# A nanobody against a Spongiactinospora STAS domain

The surface this nanobody covers is made of loops and adjoining helix on a STAS domain-containing protein from Spongiactinospora. It offers aromatic rings, small hydrophobic side chains and several acidic groups.

Target sequence: MTEHPSDHAPRRMYGGPFLTVRLDHRDTIRSVLAVDGELDVATAPLLVSAMSKVATGGRRHLTVETGGLVFCDVAGARGLLAGQQRLADRGLTMELANVPGTVRRTLDLTGLLNSFRLVPD

Starting nanobody: EVQLVESGGGLVQTGGSLRLSCTASGSISFSYSAGWYRQVPGTQYELVAGISRLGRIKYEDSVKGRFTISRDNAKNTLYLQMNSLKPEDTGMYYCAGPSVKKFGLSWGQGTQVTVSS

Co-folded model of the target and the binder:
């Protein structure tokens, strides 16, 4: 790559080792985005980018599988909310699956818990 | 504008050592996830070493045992100690860290590492 990485770098190049996202198209209507690792200001852009791909892919529903998150701070929680808003702007719905207790506490403390549909672990 | 400045590159013989440094200013903080990347001629960028906010460290397989990433939060500086260098390590090395003011990664200008036979 002959260009400065910050202008064109895939978010995976920076956040990949500490946040992994894997997109799985469950069927023609639903996608699952599995998220593992640390969600913070450094890695949230990777998550938002992956969610944006769902918004352009023709599916109507996204499940974000969060059971693998070991850390989420305020910036991470805001990244989830921003991604949800982008999906909603295009008529898609989103849910969070298997939210770990530490992540749930962050969502609660930031006032964002009720902004998400949480599904059973 | 906020800058990341890499230094410490150069020409070294096989088996030699180099220590790369990267100093961040302004809105960039290495207390979050940060890392060193390289582009070997004719290849894509690859992660060389990363250090997370929680202090977890990951290395590219070919550098494990030879390279050590570290940081000094007081100096807002990220380091890469490179020992037992091989010609295959030749490339442009970049540091990367998040900016609290803009979405995405900020990257340095790069420092050249050349390992001769």
């Amino acid at each position: 790559m002959t260009e400065h990485p910050s202008d064109h770098a895939p978010r995976r190049m920076y956040g990949g080792p500490f946040l992994t996202v894997r997109l799985d198209h469950r069927d023609t209507i639903r996608s699952v985005l599995a998220v593992d690792g640390e969600l913070d200001v450094a890695t949230a852009p990777l998550l938002v980018s992956a969610m944006s791909k769902v918004a352009t892919g023709g599916r109507r529903h996204l499940t974000v599988e969060t059971g693998g998150l070991v850390f989420c701070d305020v910036a991470g929680a805001r990244g989830l909310l921003a991604g949800q808003q982008r999906l909603a702007d295009r008529g898609l719905t989103m849910e969070l699956a298997n939210v770990p207790g530490t992540v749930r506490r962050t969502l609660d403390l930031t006032g964002l818990l009720n902004s998400f549909r949480l599904v059973p672990d | 504008e906020v800058q990341l400045v890499e230094s410490g590159g150069g020409l070294v013989q096989t088996g030699g050592s180099l220590r790369l440094s990267c100093t961040a200013s302004g809105s960039i903080s290495f207390s979050y996830s940060a890392g060193w990347y390289r582009q070997v001629p004719g290849t894509q960028y690859e992660l060389v070493a990363g250090i997370s906010r929680l202090g977890r460290i990951k290395y590219e397989d070919s550098v494990k045992g030879r390279f050590t990433i570290s940081r000094d939060n007081a100096k807002n500086t990220l380091y890469l100690q490179m020992n037992s260098l091989k010609p295959e390590d030749t490339g442009m090395y970049y540091c990367a860290g998040p900016s609290v003011k803009k979405f995405g990664l900020s990257w340095g200008q790069g420092t050249q590492v050349t390992v001769s036979s």

Every structure and outcome here reflects a computer model's view of the interface, and none is a laboratory measurement. Each mutant is made from, and compared with, the best design so far, called the incumbent. Numbering is sequential along each chain, with no antibody scheme, and residues belong to the nanobody unless marked as the target's.

## The CDRs around target Phe18 and Val41

Ser52Tyr with Ser106Thr ranks lower than the starting design. Ser52 in CDR2 lies against target Phe18 and hydrogen-bonds to target Glu38, while Ser106 in CDR3 has no lasting contact. The mutant cannot be placed reliably. A tyrosine may crowd the serine's site, though neither change is tested alone.

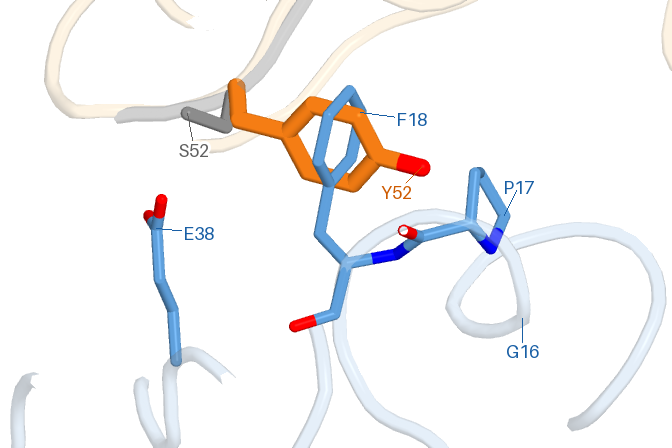
Ser52Tyr overlaid on the earlier pose near target Phe18 and Glu38, with the old side chain gray, the new one orange and target residues blue. Each close-up shows one of several predicted models, with close polar atoms joined by dashes; only those that persist from model to model count as bonds in the text.

Gly50Gln plus Ser106Arg is also expected to hurt. Gly50 in CDR2 only grazes target Phe18, and the mutant's position on the target is uncertain. Glutamine may need more room than the site offers, but the arginine could also be responsible.

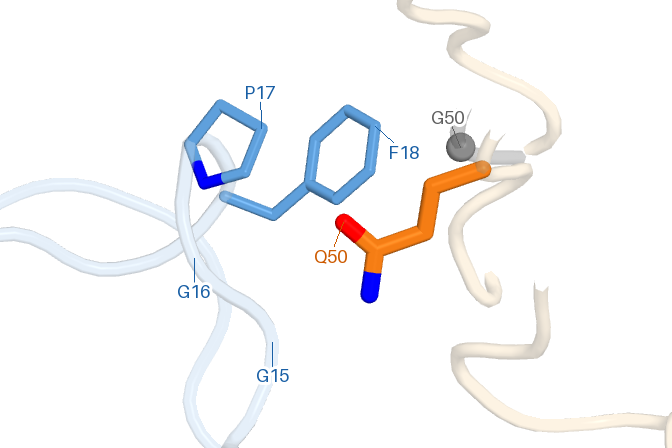
Gly50Gln beside target Gly15, Gly16, Pro17 and Phe18.

With Tyr32Leu and Gly97Asn, the modelled interaction gets weaker. Tyr32 in CDR1 rests on target Val41, whereas Gly97 in CDR3 makes no consistent contact. No dependable pose emerges, leaving open whether the lost ring or the lost glycine flexibility matters.

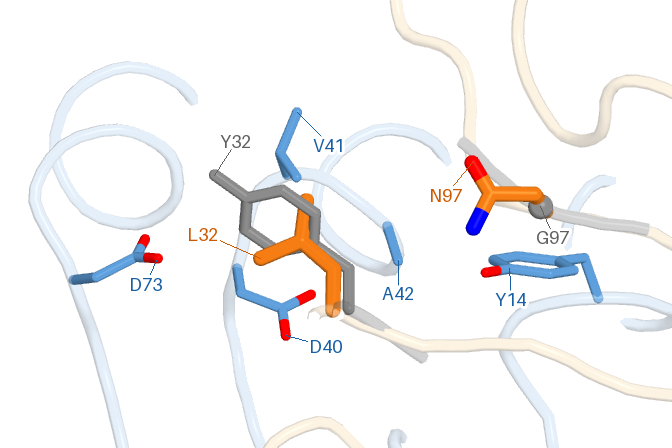
Tyr32Leu and Gly97Asn overlaid on the earlier pose near target Asp40, Val41 and Ala42.

The mutant combining Ile51Lys and Gly104Ala ranks lower. Ile51 in CDR2 brushes target Phe18, Gly104 in CDR3 brushes target Pro45, and the mutant has no well-defined placement. Such faint contacts do not explain the result, although a charge at the usually inward-facing position 51 could unsettle the loop.

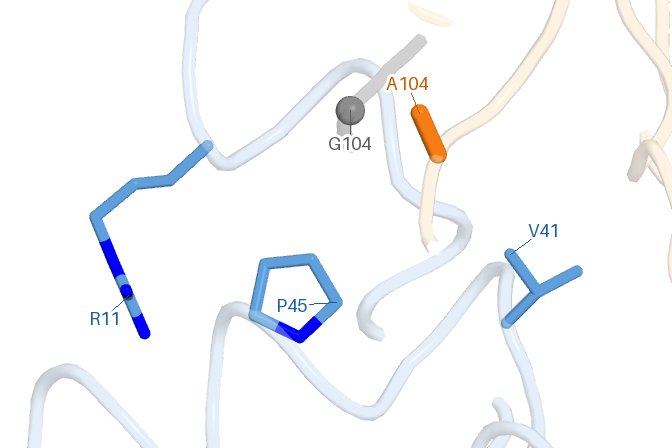
Gly104Ala near target Val41 and Pro45.

## CDR2 beside target Glu38

Leu54Ile is predicted to bind more tightly and becomes the incumbent. Both residues hydrogen-bond through the backbone to target Glu38 and nestle against it and target Phe71. The unchanged contacts give no reason, but isoleucine's earlier branch may fit this surface better.

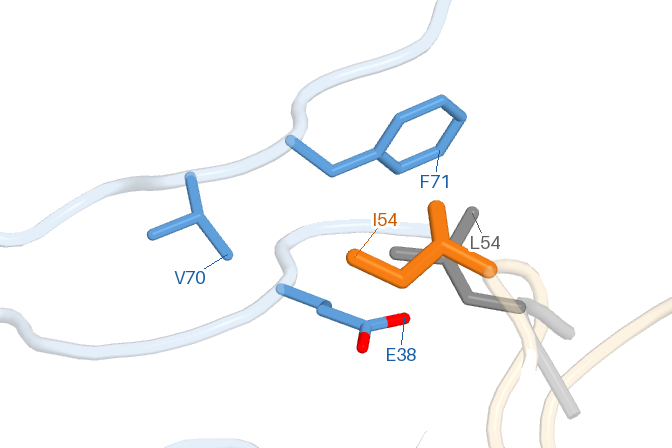
Leu54Ile with target Glu38, Val70 and Phe71.

Arg56Leu ranks below the new incumbent. Leucine keeps the contact with target Phe18 but cannot form arginine's salt bridge to target Glu38. A positive side chain appears to suit this acidic neighborhood better than a purely hydrophobic one.

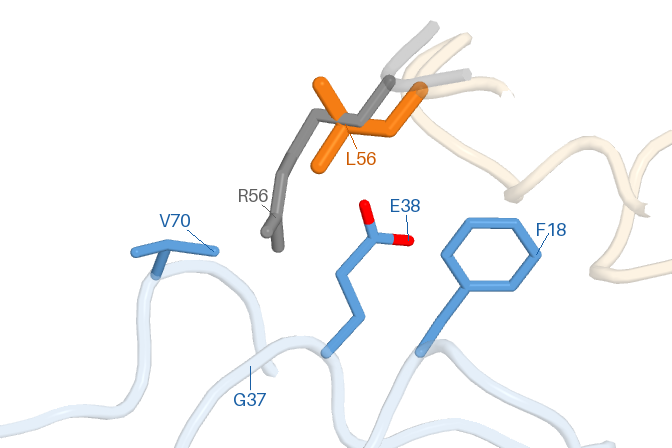
Arg56Leu near target Phe18 and Glu38.

## The target stretch from Asp40 to Pro45

Pro98Gly is expected to help and is carried forward. Proline in CDR3 presses on target Val41 and Ala42, which glycine hardly reaches. Elsewhere, Ser33 gains a backbone hydrogen bond to target Asp40 and Arg53 settles against the same residue, while Trp107 leaves target Pro10. Removing the rigid ring may let CDR1 and CDR2 sit closer.

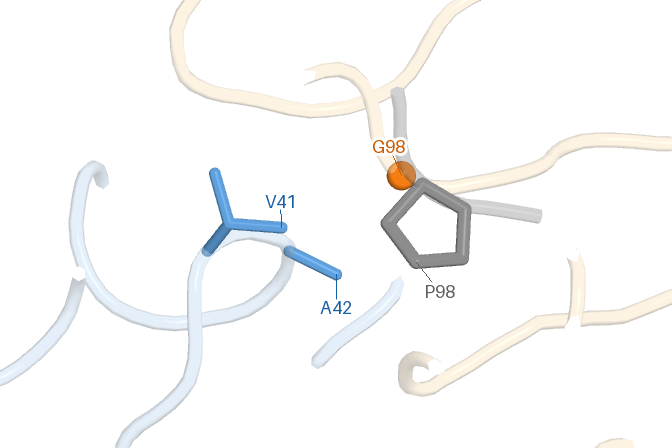
Pro98Gly beside target Val41 and Ala42.

Together, Arg53Ser, Ser99Asp and Phe103Met strengthen the modelled interaction, and all three are kept. Ser53 gives up arginine's salt bridge to target Asp73 but hydrogen-bonds to target Asp40, retaining the backbone bond to target Glu38 and contact with target Phe71. Position 99 only skims target Val41, before and after. Phe103 lies on target Ala44, Pro45 and Val48, whereas methionine turns to target Val41. The new hydrogen bond is a plausible contributor, but the credit cannot be divided.

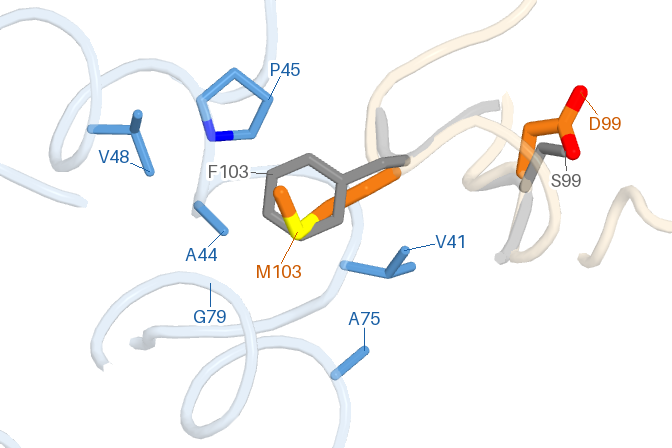
Phe103Met and Ser99Asp near target Val41, Ala44, Pro45 and Val48.

Leu105Ile ranks about level, so the incumbent stays. Leucine in CDR3 touches target Tyr14 and Ala42, and isoleucine keeps only the latter. Gly104 also loses its backbone-to-backbone hydrogen bond with target Val41. The contacts do not show why these losses are tolerated.

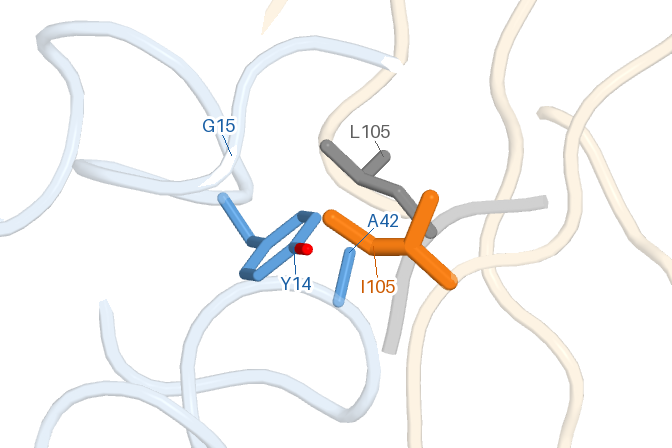
Leu105Ile with target Tyr14, Gly15 and Ala42.

## CDR1 and CDR2 across the target's aromatic and acidic loops

Ser53Gly with Arg56Ile is predicted to bind much more weakly. Glycine keeps the backbone bond to target Glu38 but loses the hydrogen bond to target Asp40 and the contact with target Phe71. Position 56, whose salt bridge is already absent in this incumbent, touches target Phe18 either way. Trp107 gains a backbone bond to target His4. The losses at 53 are a likely cause, though removing Arg56 also hurt earlier.

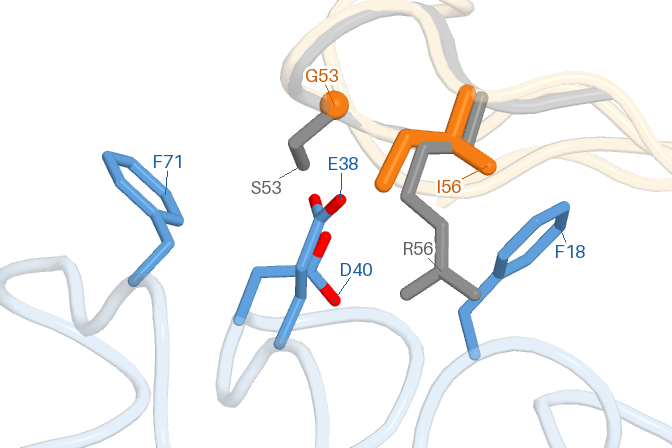
Ser53Gly and Arg56Ile near target Phe18, Glu38, Asp40 and Phe71.

Ser52Glu plus Val100Glu ranks far lower, with no trustworthy pose. Glutamate at 52 would put a negative charge where serine bonds to target Glu38, suggesting repulsion. Val100 in CDR3 has only a glancing contact with target Val41, but its replacement may contribute too.

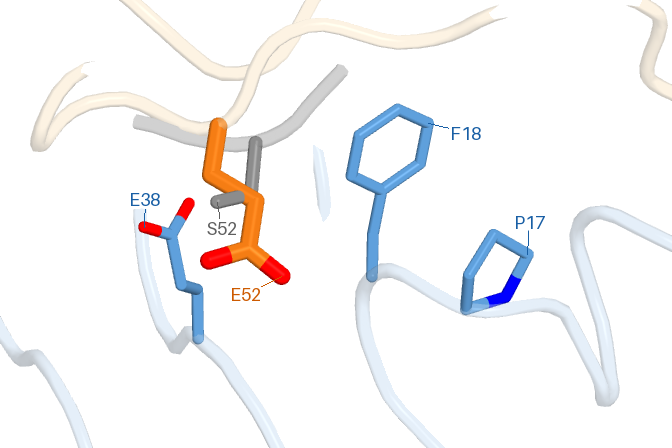
Ser52Glu beside target Pro17, Phe18 and Glu38.

The pair Tyr32Thr and Ser52Arg is expected to hurt badly, and its placement is unresolved. Tyr32 by now covers target Asp40 and Val41, which the shorter threonine might not manage. Arginine could in principle complement target Glu38, yet aromatic, acidic and basic replacements of Ser52 all rank lower. That suggests limited space, although each comes with another change.

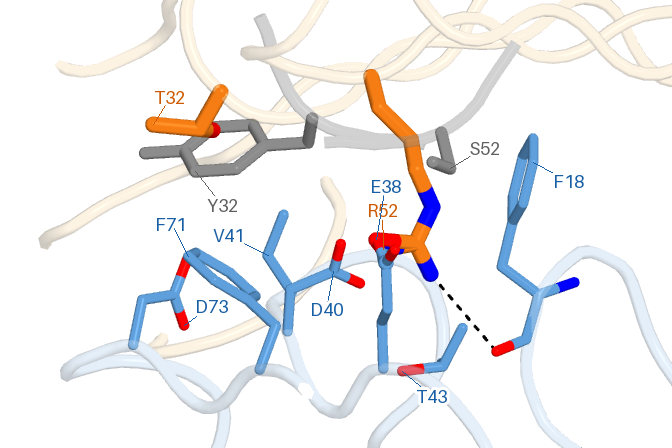
Ser52Arg and Tyr32Thr near target Phe18, Glu38, Asp40 and Val41.

Gly50Trp weakens the modelled interaction. The indole spreads over target Gly15, Gly16, Pro17 and Phe18, far beyond glycine's reach. However, Lys58 loses its hydrogen bond to the backbone of target Pro17, Tyr32 leaves target Asp40, and Met103 leaves target Val41. Bulk here seems to push other contacts apart, consistent with the earlier glutamine.

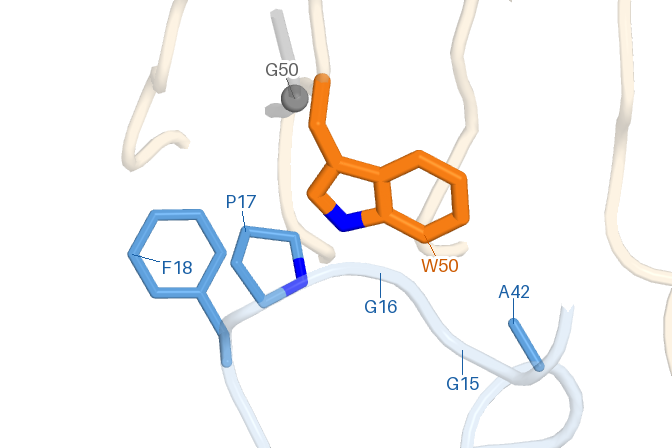
Gly50Trp against target Gly15, Gly16, Pro17 and Phe18.

## Around target Asp40 and Ala42

Ser53Asp alone ranks far lower, and the model cannot settle on a pose. Serine bonds to target Glu38 and Asp40, so aspartate would bring a carboxylate between acidic partners. Repulsion is a reasonable inference, since both arginine and serine are accommodated here.

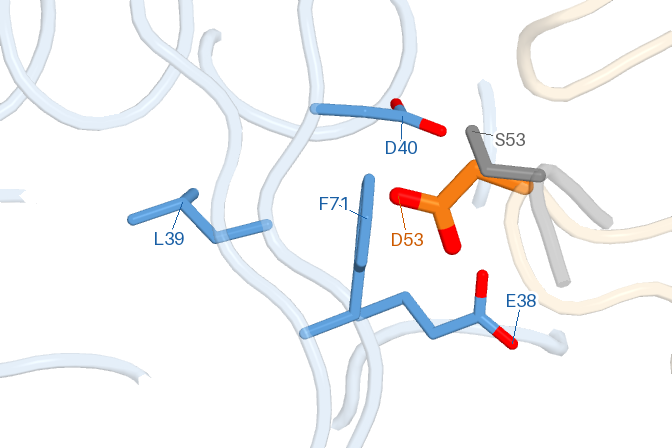
Ser53Asp overlaid on the earlier pose near target Glu38, Asp40 and Phe71.

Ser33Pro is predicted to bind more weakly. Ser33 in CDR1 hydrogen-bonds to target Asp40 through both backbone and side chain. Proline has neither an amide hydrogen nor a hydroxyl and simply rests on target Asp40 and Ala42. New contacts from Met103 to target Pro45 and from Leu105 to target Met13 apparently do not compensate.

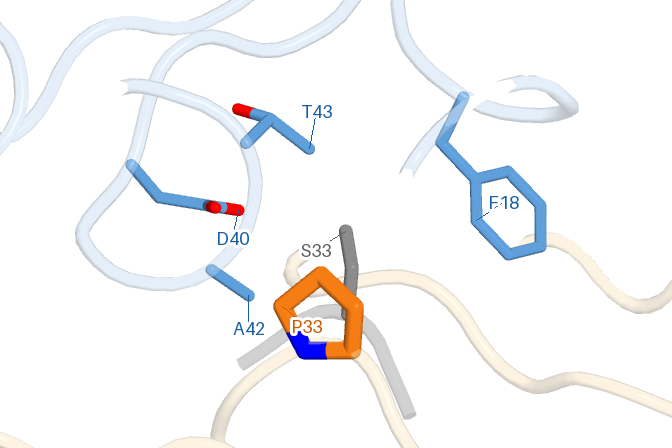
Ser33Pro beside target Asp40 and Ala42.

With Tyr32Trp, Ile51Phe and Leu105Trp, the modelled interaction gets much weaker. Larger rings replace the residues meeting target Asp40 and Val41, Phe18, and Tyr14 and Ala42, respectively. No reliable arrangement results. Crowding is plausible but cannot be traced to one position.

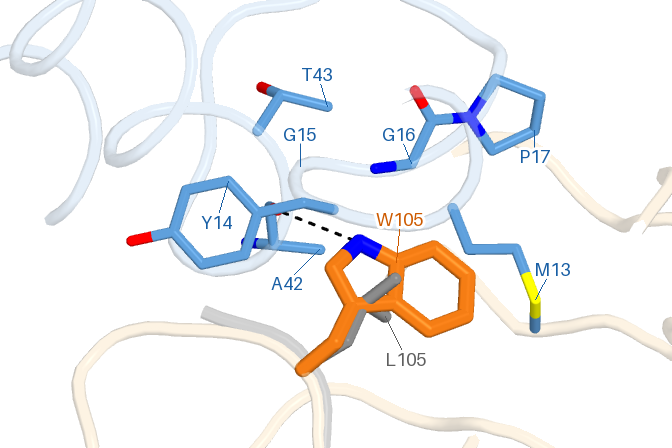
Leu105Trp near target Met13, Tyr14 and Ala42.

Ser33His is expected to hurt greatly. Histidine reaches target Pro17, Phe18 and Ala42, but serine's hydrogen bonds to target Asp40 disappear. As with proline, added packing seems a poor substitute for those polar contacts.

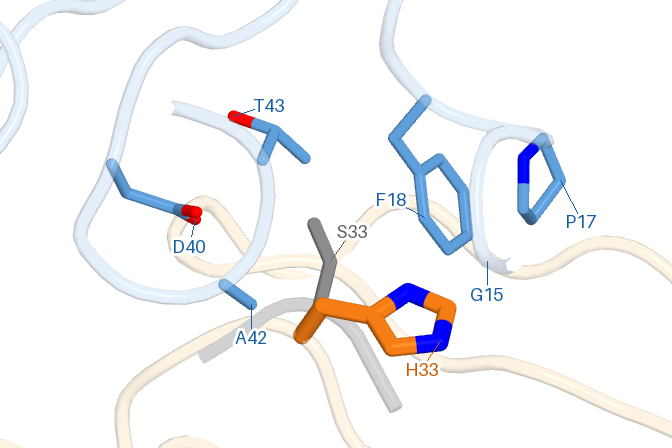
Ser33His among target Pro17, Phe18, Asp40 and Ala42.

Met103Leu leaves the ranking essentially unchanged and is not adopted. Leucine retains methionine's contact with target Val41 and adds target Ala44 and Pro45. This patch appears to accept either hydrophobic side chain without rewarding broader contact.

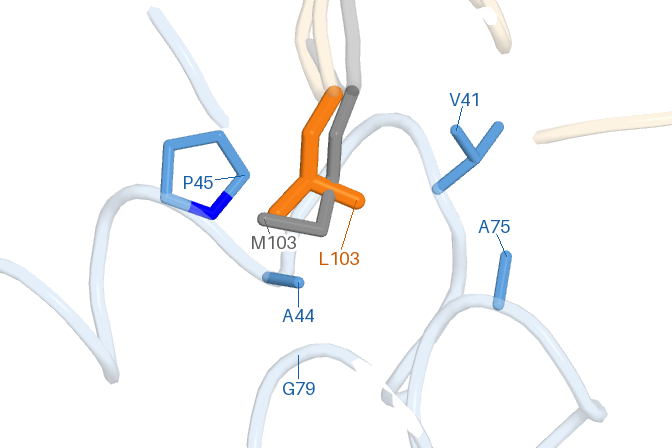
Met103Leu with target Val41, Ala44 and Pro45.

## The target's Pro17 and Phe18 rings

Ala34Ser with Lys58Trp ranks higher and replaces the incumbent. Position 34 in CDR1 stays at the fringe of target Phe18. Trp58 in CDR2 gives up lysine's hydrogen bond to the backbone of target Pro17 but still lies against that residue and target Phe18. A broad indole may match these rings better, though the serine's share is unknown.

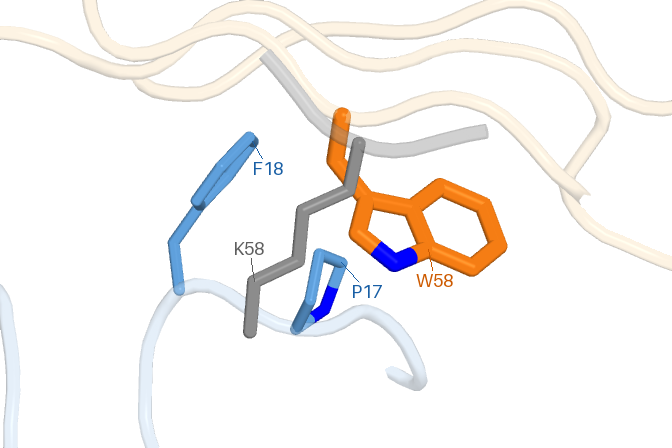
Lys58Trp against target Pro17 and Phe18.

## The interface as a whole

The best design overall carries Ala34Ser, Arg53Ser, Leu54Ile, Lys58Trp, Pro98Gly, Ser99Asp and Phe103Met. It ranks far above the start, and its interface is predicted with confidence. In this model Met103 lies against target Gly79, while framework Tyr45 and Leu47 cover target Pro5, Ala9, Pro10 and Pro17.

Its sequence: EVQLVESGGGLVQTGGSLRLSCTASGSISFSYSSGWYRQVPGTQYELVAGISSIGRIWYEDSVKGRFTISRDNAKNTLYLQMNSLKPEDTGMYYCAGGDVKKMGLSWGQGTQVTVSS

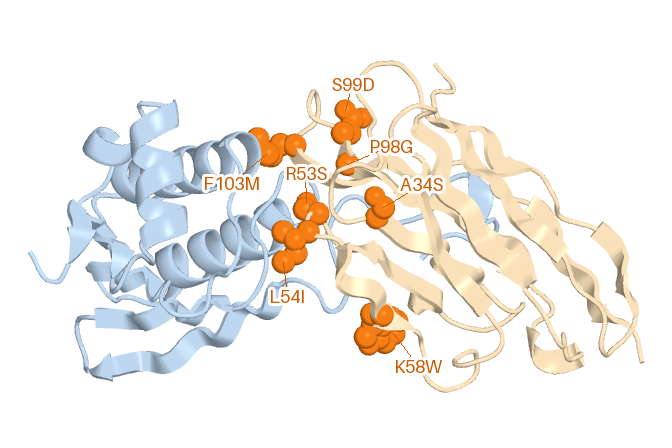
The whole final complex, with the target pale blue, the nanobody pale orange and side chains that differ from the start as orange spheres.

The predictions favor small, neutral hydrogen-bond donors facing the target's acidic loop: Ser33 and Ser53 at target Asp40, and Ser52 at target Glu38. Around these, they favor Ile54 on target Phe71, Arg56 and Trp58 on target Phe18, and Tyr32 on target Val41, though support for Trp58 and Tyr32 comes only from combined changes. In CDR3, they prefer glycine at 98 and accept medium-sized hydrophobic residues at 103 and 105.

They disfavor an acid at 53, bulk at 50 and probably 52, and a hydrophobic replacement for Arg56. Extra packing is also worth avoiding when it costs Ser33 its hydrogen bonds to target Asp40.